Biochemist: How does the starting nanobody sit on its target, the bacterial UPF0102 protein DRQ17_01990?

Target: MVHAPYTGGHSDLSPKYRDIGEKTAVDFLLKKGYKILEKNFRFGKLEVDIIALKNDTIVFVEVKRREKSDFGSPEEFVDARKQRRVMKVAKFYMSRNGLFDTHHVRFDVISITGEEILHIEGAYREH

Starting nanobody: QVQLQESGGGLVQAGGSLRLSCAASGRTERVSTMGWFRQAPGKEREFVAAVRLEIGSSYNADSVKGRFTISRDNAKNTVSLQMNSLKPEDTAVYYCAAALWLSDRPEDYLYWGQGTQVTVSS

The two are predicted to dock like this:
Amino acid sequence: MVHAPYTGGHSDLSPKYRDIGEKTAVDFLLKKGYKILEKNFRFGKLEVDIIALKNDTIVFVEVKRREKSDFGSPEEFVDARKQRRVMKVAKFYMSRNGLFDTHHVRFDVISITGEEILHIEGAYREH
Amino acid sequence: QVQLQESGGGLVQAGGSLRLSCAASGRTERVSTMGWFRQAPGKEREFVAAVRLEIGSSYNADSVKGRFTISRDNAKNTVSLQMNSLKPEDTAVYYCAAALWLSDRPEDYLYWGQGTQVTVSS
Repeated sequence: MVHAPYTGGHSDLSPKYRDIGEKTAVDFLLKKGYKILEKNFRFGKLEVDIIALKNDTIVFVEVKRREKSDFGSPEEFVDARKQRRVMKVAKFYMSRNGLFDTHHVRFDVISITGEEILHIEGAYREH
Repeated sequence: QVQLQESGGGLVQAGGSLRLSCAASGRTERVSTMGWFRQAPGKEREFVAAVRLEIGSSYNADSVKGRFTISRDNAKNTVSLQMNSLKPEDTAVYYCAAALWLSDRPEDYLYWGQGTQVTVSS
């Protein structure tokens, strides 16, 4: 007897997301040829929105969502404290999965304003 | 569309071993994760193990750690579940599943096989 909770009758690949910004970012990355490794990855109290893969690069992605009607700021990078936290997660992730010898690391931001998507590759880097 | 084909189920004595295999075919380019769930009669489907196809990293449910090993074959769309030290409580229908990212929740898996029975007798 075989029972599947999800038959894929809607094979347009609409899994559960926390919000529309997360869905938009995942769809955008998939269209650009990325594979998704983790969504909402947690290490202690630290969280990374998306961990993705393209070629030999592991990409740690932060997703920012803004309303167009709330003019006041241009696109902003992740602040320094958040950057250090994401880098700590990246070190843990790469080490636990044995990826340091075979993969590069990149830190990206995807900023979403309404339907507009800005993908900032290498938005910050470790020192 | 992704099709998943399981094999390797059967009847085994407690303490024995089985190896399940699952092959994915079709439009697999966005699938990054394959794994196994199981369902015993009267129970909800539960996560067993999953592996990321491109990097080989894996995650096992606590109930099977140390006994079950999931691995990918070099033919990137095929995974195996080595089940050692089997117990009667491992008796279930085992389902192969595929997803866009690693998860232990069945609702995050988009493609499912038809299942293969594993029966562990005392």

Structural biologist: The structures and binding effects are all computed, with no experimental measurements behind them. Numbering runs sequentially along each chain, without an antibody scheme.

The nanobody lies along the target strand spanning K35 to K39. S32 in CDR1 and L102 in CDR3 hydrogen-bond to that strand's backbone, while R52 and E54 in CDR2 form salt bridges with target E38 and K35, respectively. CDR3 also reaches the target loop around P15.

Biochemist: What does W101F do in CDR3?

Structural biologist: It is predicted to bind more weakly. The tryptophan rests against target P15, Y17, I36, E38 and K39. Phenylalanine keeps all but Y17, suggesting that the smaller ring cannot span this surface.

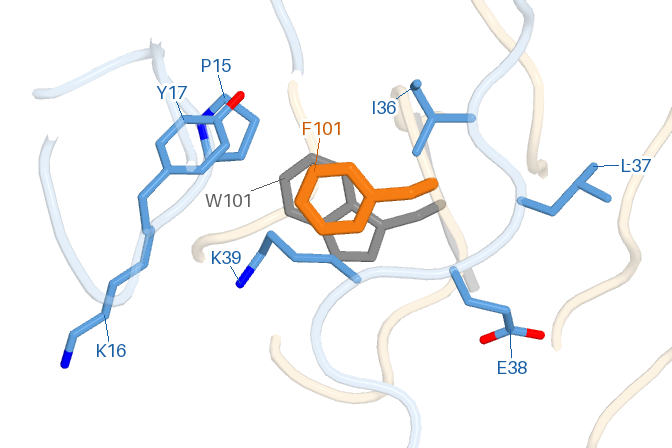
W101F is shown by target P15, Y17 and I36, with the old side chain gray, the new one orange and target residues blue. These views use one predicted model apiece and draw its polar contacts as dashes; the discussion ignores those that don't recur across predictions.

Biochemist: And I55Q+S57L+Y111W, across CDR2 and CDR3?

Structural biologist: This variant is predicted to bind much more weakly. Originally I55 meets target L99, S57 hydrogen-bonds to target N97, and Y111 lies against target L13. The variant cannot be placed reliably, so its contacts offer no explanation.

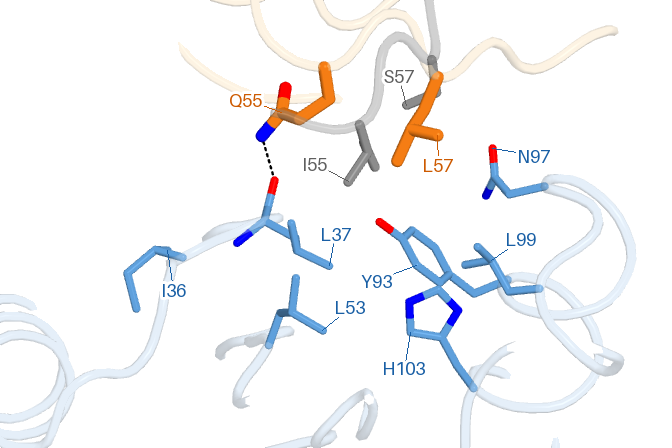
I55Q and S57L are shown with target L37, N97 and L99.

Biochemist: What about R52N+I55L+L110F?

Structural biologist: The combination is predicted to be harmful. L55 adds packing against target L37 and I58, and F110 preserves contact with target L13 and P15. However, N52 gives up the salt bridge to target E38, and S57 loses its bond to target N97. Those polar losses may outweigh the extra packing.

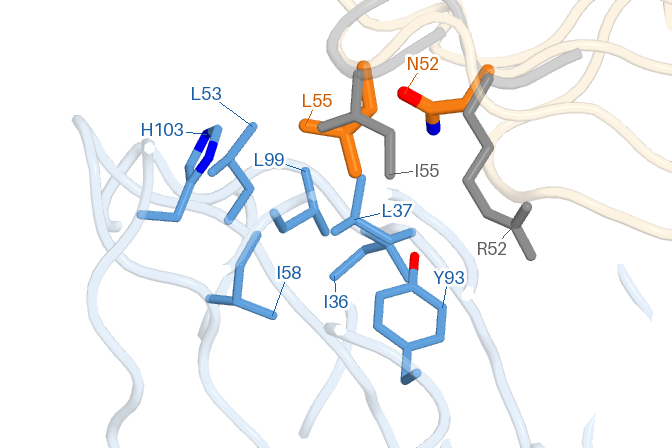
I55L and R52N appear near target L37, I58 and L99.

Biochemist: How does S32L+S57T+L110A fare?

Structural biologist: It is predicted to bind more weakly. L32 touches target K35 but has no hydroxyl to bond with the backbone of target I36. T57 meets target N97 without a hydrogen bond, and the small A110 only grazes target L13. New contacts elsewhere, including a salt bridge from R30 to target D27, apparently do not compensate.

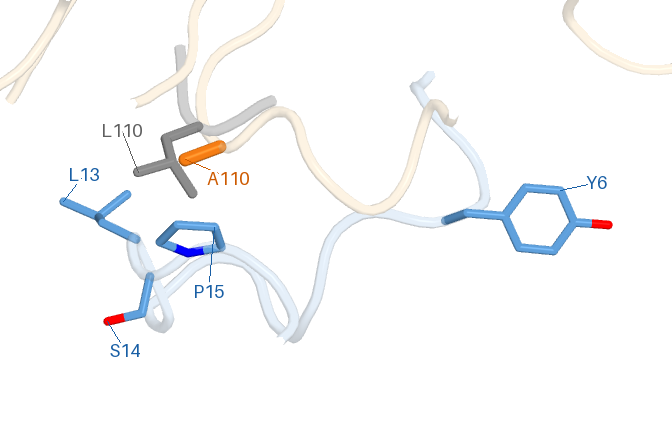
L110A is shown beside target L13 and P15.

Biochemist: What happens with R30L+S57H+L100Y, one replacement in each CDR?

Structural biologist: Together they are predicted to be harmful. Y100 packs against target P15 and L30, which the leucine only brushes, and H57 retains the bond to target N97. Binder position 30 loses its contact with target L30, but no single replacement can be blamed.

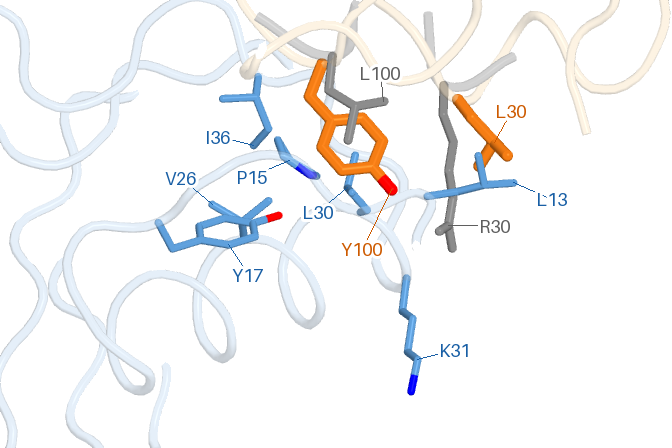
L100Y and R30L are drawn with target P15, V26 and L30.

Biochemist: What does E29D+I55Y+Y111F give?

Structural biologist: It is predicted to bind far more weakly. In the starting design, E29 grazes target K35, while I55 and Y111 rest on target L99 and L13, respectively. The variant's pose is too uncertain to reveal which replacement is responsible.

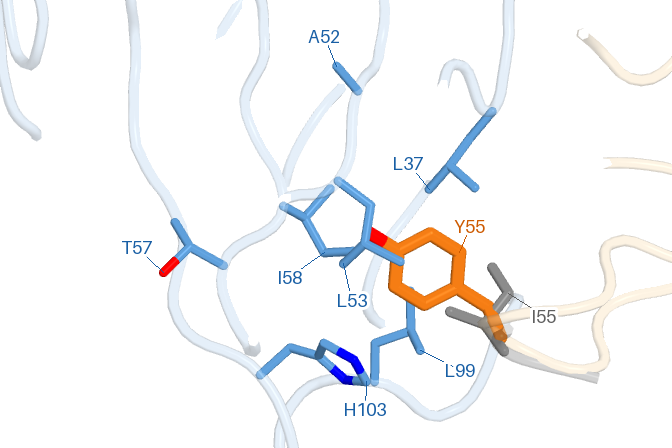
I55Y is laid onto the earlier design's pose, near target L37, L53 and L99.

Biochemist: And L100Y+L102R+L110D, all in CDR3?

Structural biologist: This variant is predicted to bind more tightly and becomes the working design. The pose shifts, and position 110 trades nonpolar packing on target L13 and P15 for a salt bridge with target K16. W101 likewise moves from target P15 to K16. R102 keeps the backbone bond to target L37 and adds contact with target E38, though it sits near the similarly charged target R96. Y100 makes only glancing contact. Charge pairing may contribute, but the gain belongs to the whole set.

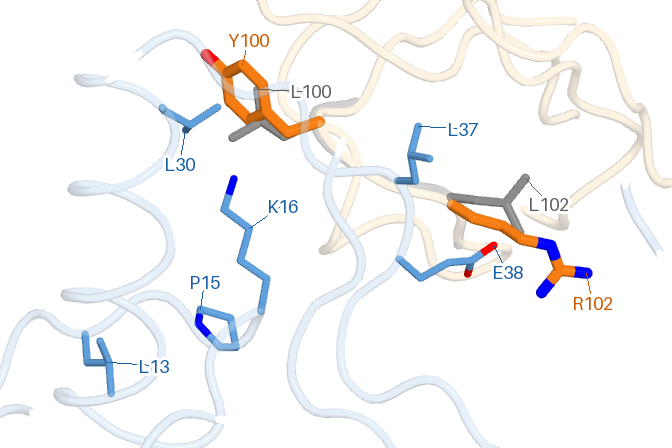
L102R and L100Y are shown with target K16, L37 and E38.

Biochemist: What if D110L puts the leucine back?

Structural biologist: That is predicted to be harmful. Leucine regains contact with target L13 but cannot pair with target K16. The pose moves again, with W101 returning to target P15 and leaving K16 and E38. The acidic side chain therefore seems worth more here than nonpolar packing, and D110 stays.

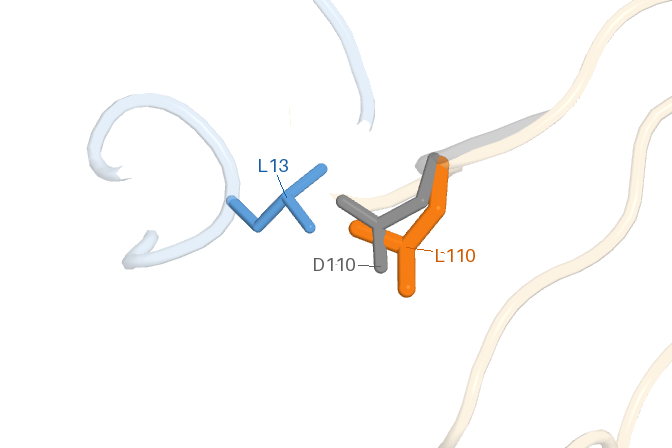
D110L is shown by target L13, with the earlier binder laid onto the new pose.

Biochemist: How about R52W in CDR2?

Structural biologist: It is predicted to be harmless, with no clear gain, so the working design keeps arginine. R52 has a salt bridge to target E38 and hydrogen bonds to target Y93 and N97. Tryptophan instead lies against those last two, while binder R102 picks up a salt bridge with E38. The exchanges may roughly cancel.

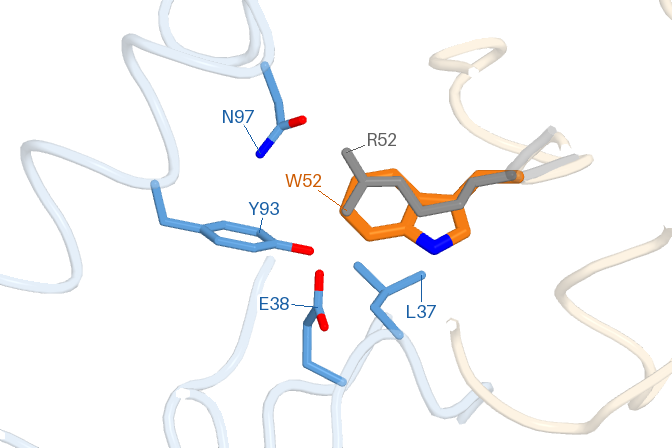
R52W appears with target E38, Y93 and N97.

Biochemist: And D108I in CDR3?

Structural biologist: The variant is predicted to bind much more weakly. D108 only brushes target K16, yet with isoleucine no dependable pose emerges. Contacts do not explain so large an effect, although the aspartate might help shape the loop.

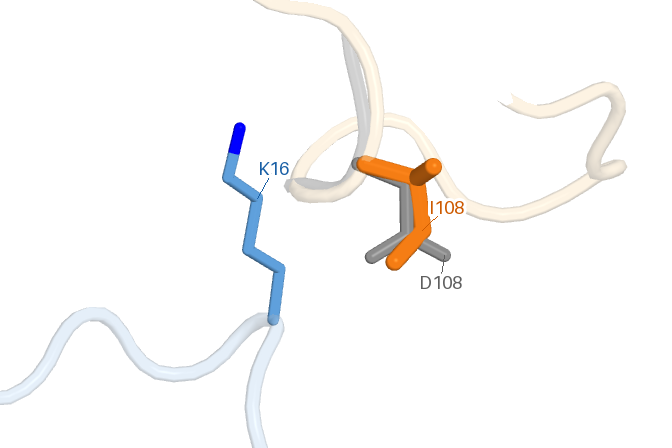
D108I is superimposed on the earlier design's pose, beside target K16.

Biochemist: What does R30G do in CDR1?

Structural biologist: This replacement is predicted to be helpful and is carried forward. Arginine rests on target L30, whereas glycine only skims target L30 and K35. Binder Y100 now packs against that leucine, and binder R105 is no longer close to the positive charge of target K39. Removing the long side chain may let the loops settle more favorably.

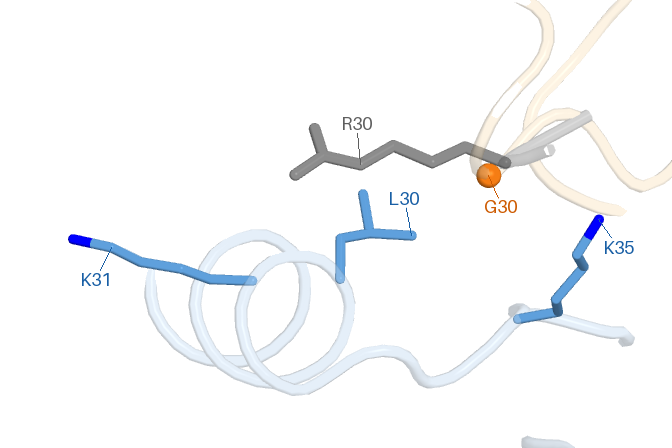
R30G is drawn near target L30, K31 and K35.

Biochemist: Back in CDR2, what about R52L?

Structural biologist: It is predicted to bind more tightly, and leucine joins the working design. Position 52 exchanges its salt bridge to target E38 and hydrogen bond to target Y93 for packing on target L37. Meanwhile I55 gains contact with target N97, and Y59 hydrogen-bonds to it. A compact nonpolar side chain plausibly suits the target leucine and lets neighboring CDR2 residues approach.

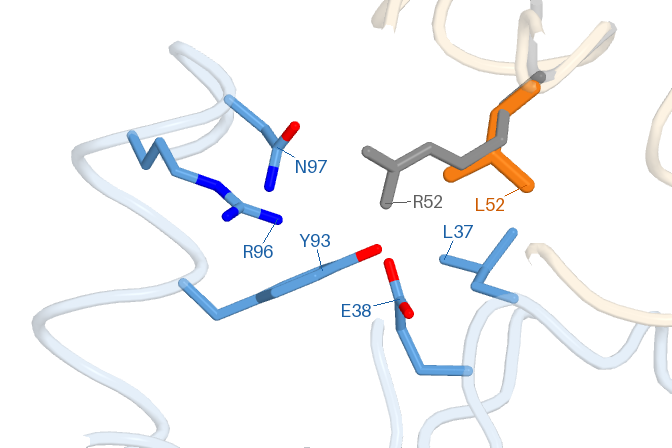
R52L is shown among target L37, E38, Y93 and N97.

Biochemist: How does L52E+Y59I+R105Y compare?

Structural biologist: The set is predicted to be very harmful. E52 still touches target L37, but brings a negative charge near target E38. I59 loses the tyrosine's hydrogen bonds to target R96 and N97, and Y105 lacks even the arginine's light contact with target P15 and K16. Binder V31 also loses its backbone bond to target K35. Repulsion and lost bonds could both matter, despite added packing by I55 and W101.

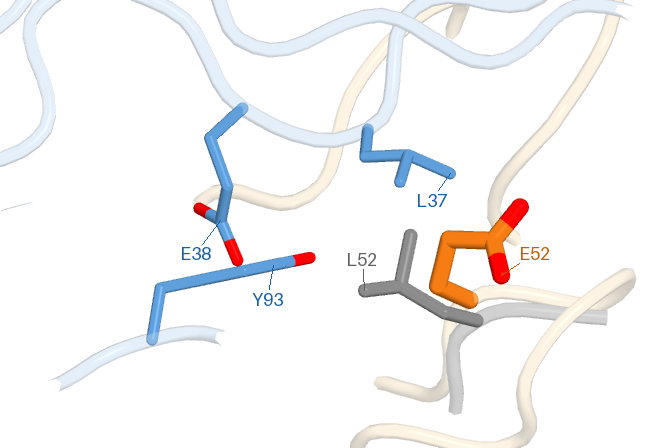
L52E appears beside target L37, E38 and Y93.

Biochemist: And L52I alone?

Structural biologist: It is predicted to bind about as tightly, so leucine stays. Both isomers rest against target L37, which may explain the tolerance, even though the V31 backbone bond to target K35 disappears.

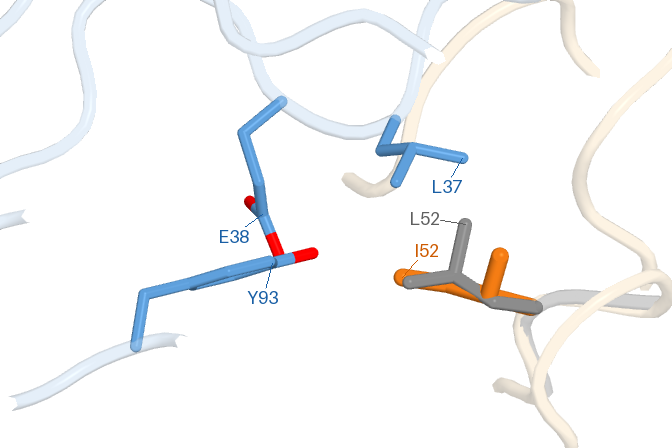
L52I is drawn with target L37, E38 and Y93.

Biochemist: What happens with W101V in CDR3?

Structural biologist: This variant is predicted to bind far more weakly. Tryptophan covers target K16, Y17, I36, E38 and K39, while valine reaches only I36 and K39. The pose shifts, and V31, L52 and Y59 lose interactions too. As with phenylalanine, the likely problem is too little side chain for a broad surface.

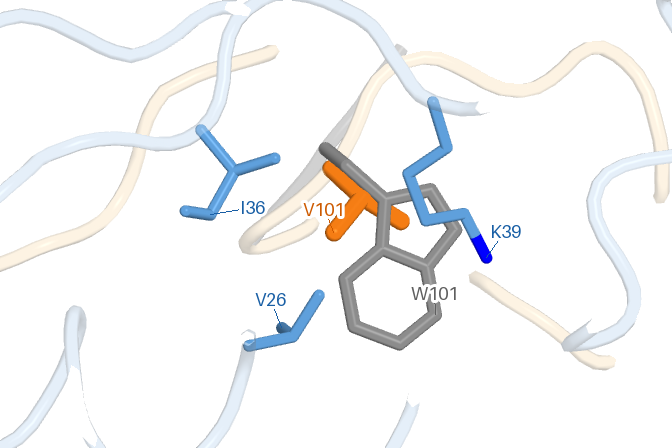
W101V is shown with target V26, I36 and K39, with the earlier binder laid onto the new pose.

Biochemist: Which design comes out best overall?

Structural biologist: The one carrying R30G+R52L+L100Y+L102R+L110D, which is predicted to bind much more tightly than the start and has a confidently modelled interface.

Final nanobody: QVQLQESGGGLVQAGGSLRLSCAASGRTEGVSTMGWFRQAPGKEREFVAAVLLEIGSSYNADSVKGRFTISRDNAKNTVSLQMNSLKPEDTAVYYCAAAYWRSDRPEDYDYWGQGTQVTVSS

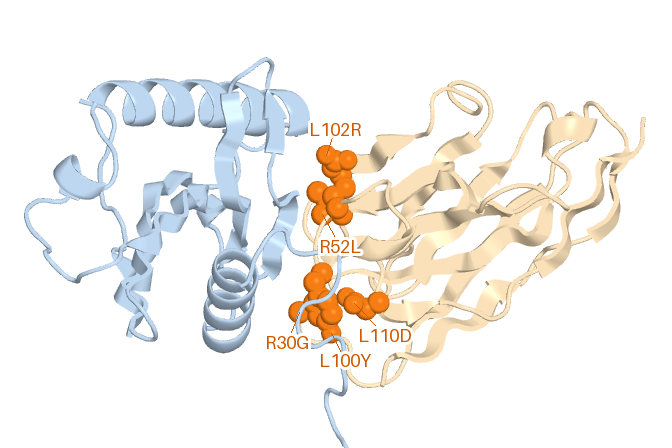
The whole final complex is shown with the target pale blue, the binder pale orange and side chains that differ from the start as orange spheres.

Biochemist: So what does this target want from a binder?

Structural biologist: The predictions favor a binder that follows the target's K35 to K39 strand, hydrogen-bonding through V31, S32 and the backbone of R102, with a broad tryptophan at 101. They favor an acid at 110 facing target K16, leucine or isoleucine at 52 against target L37, and glycine at 30, with Y100 covering target L30. In the best design, E54 and R102 pair with target K35 and E38, I55 rests on target L99, and S57 and Y59 hydrogen-bond to target N97, though no variant isolates those contributions.

The predictions argue against shrinking W101 or making D108 or D110 nonpolar. More tentatively, since the evidence comes from combined replacements, they disfavor an acid at 52 and the loss of hydrogen bonds from 32, 57 or 59.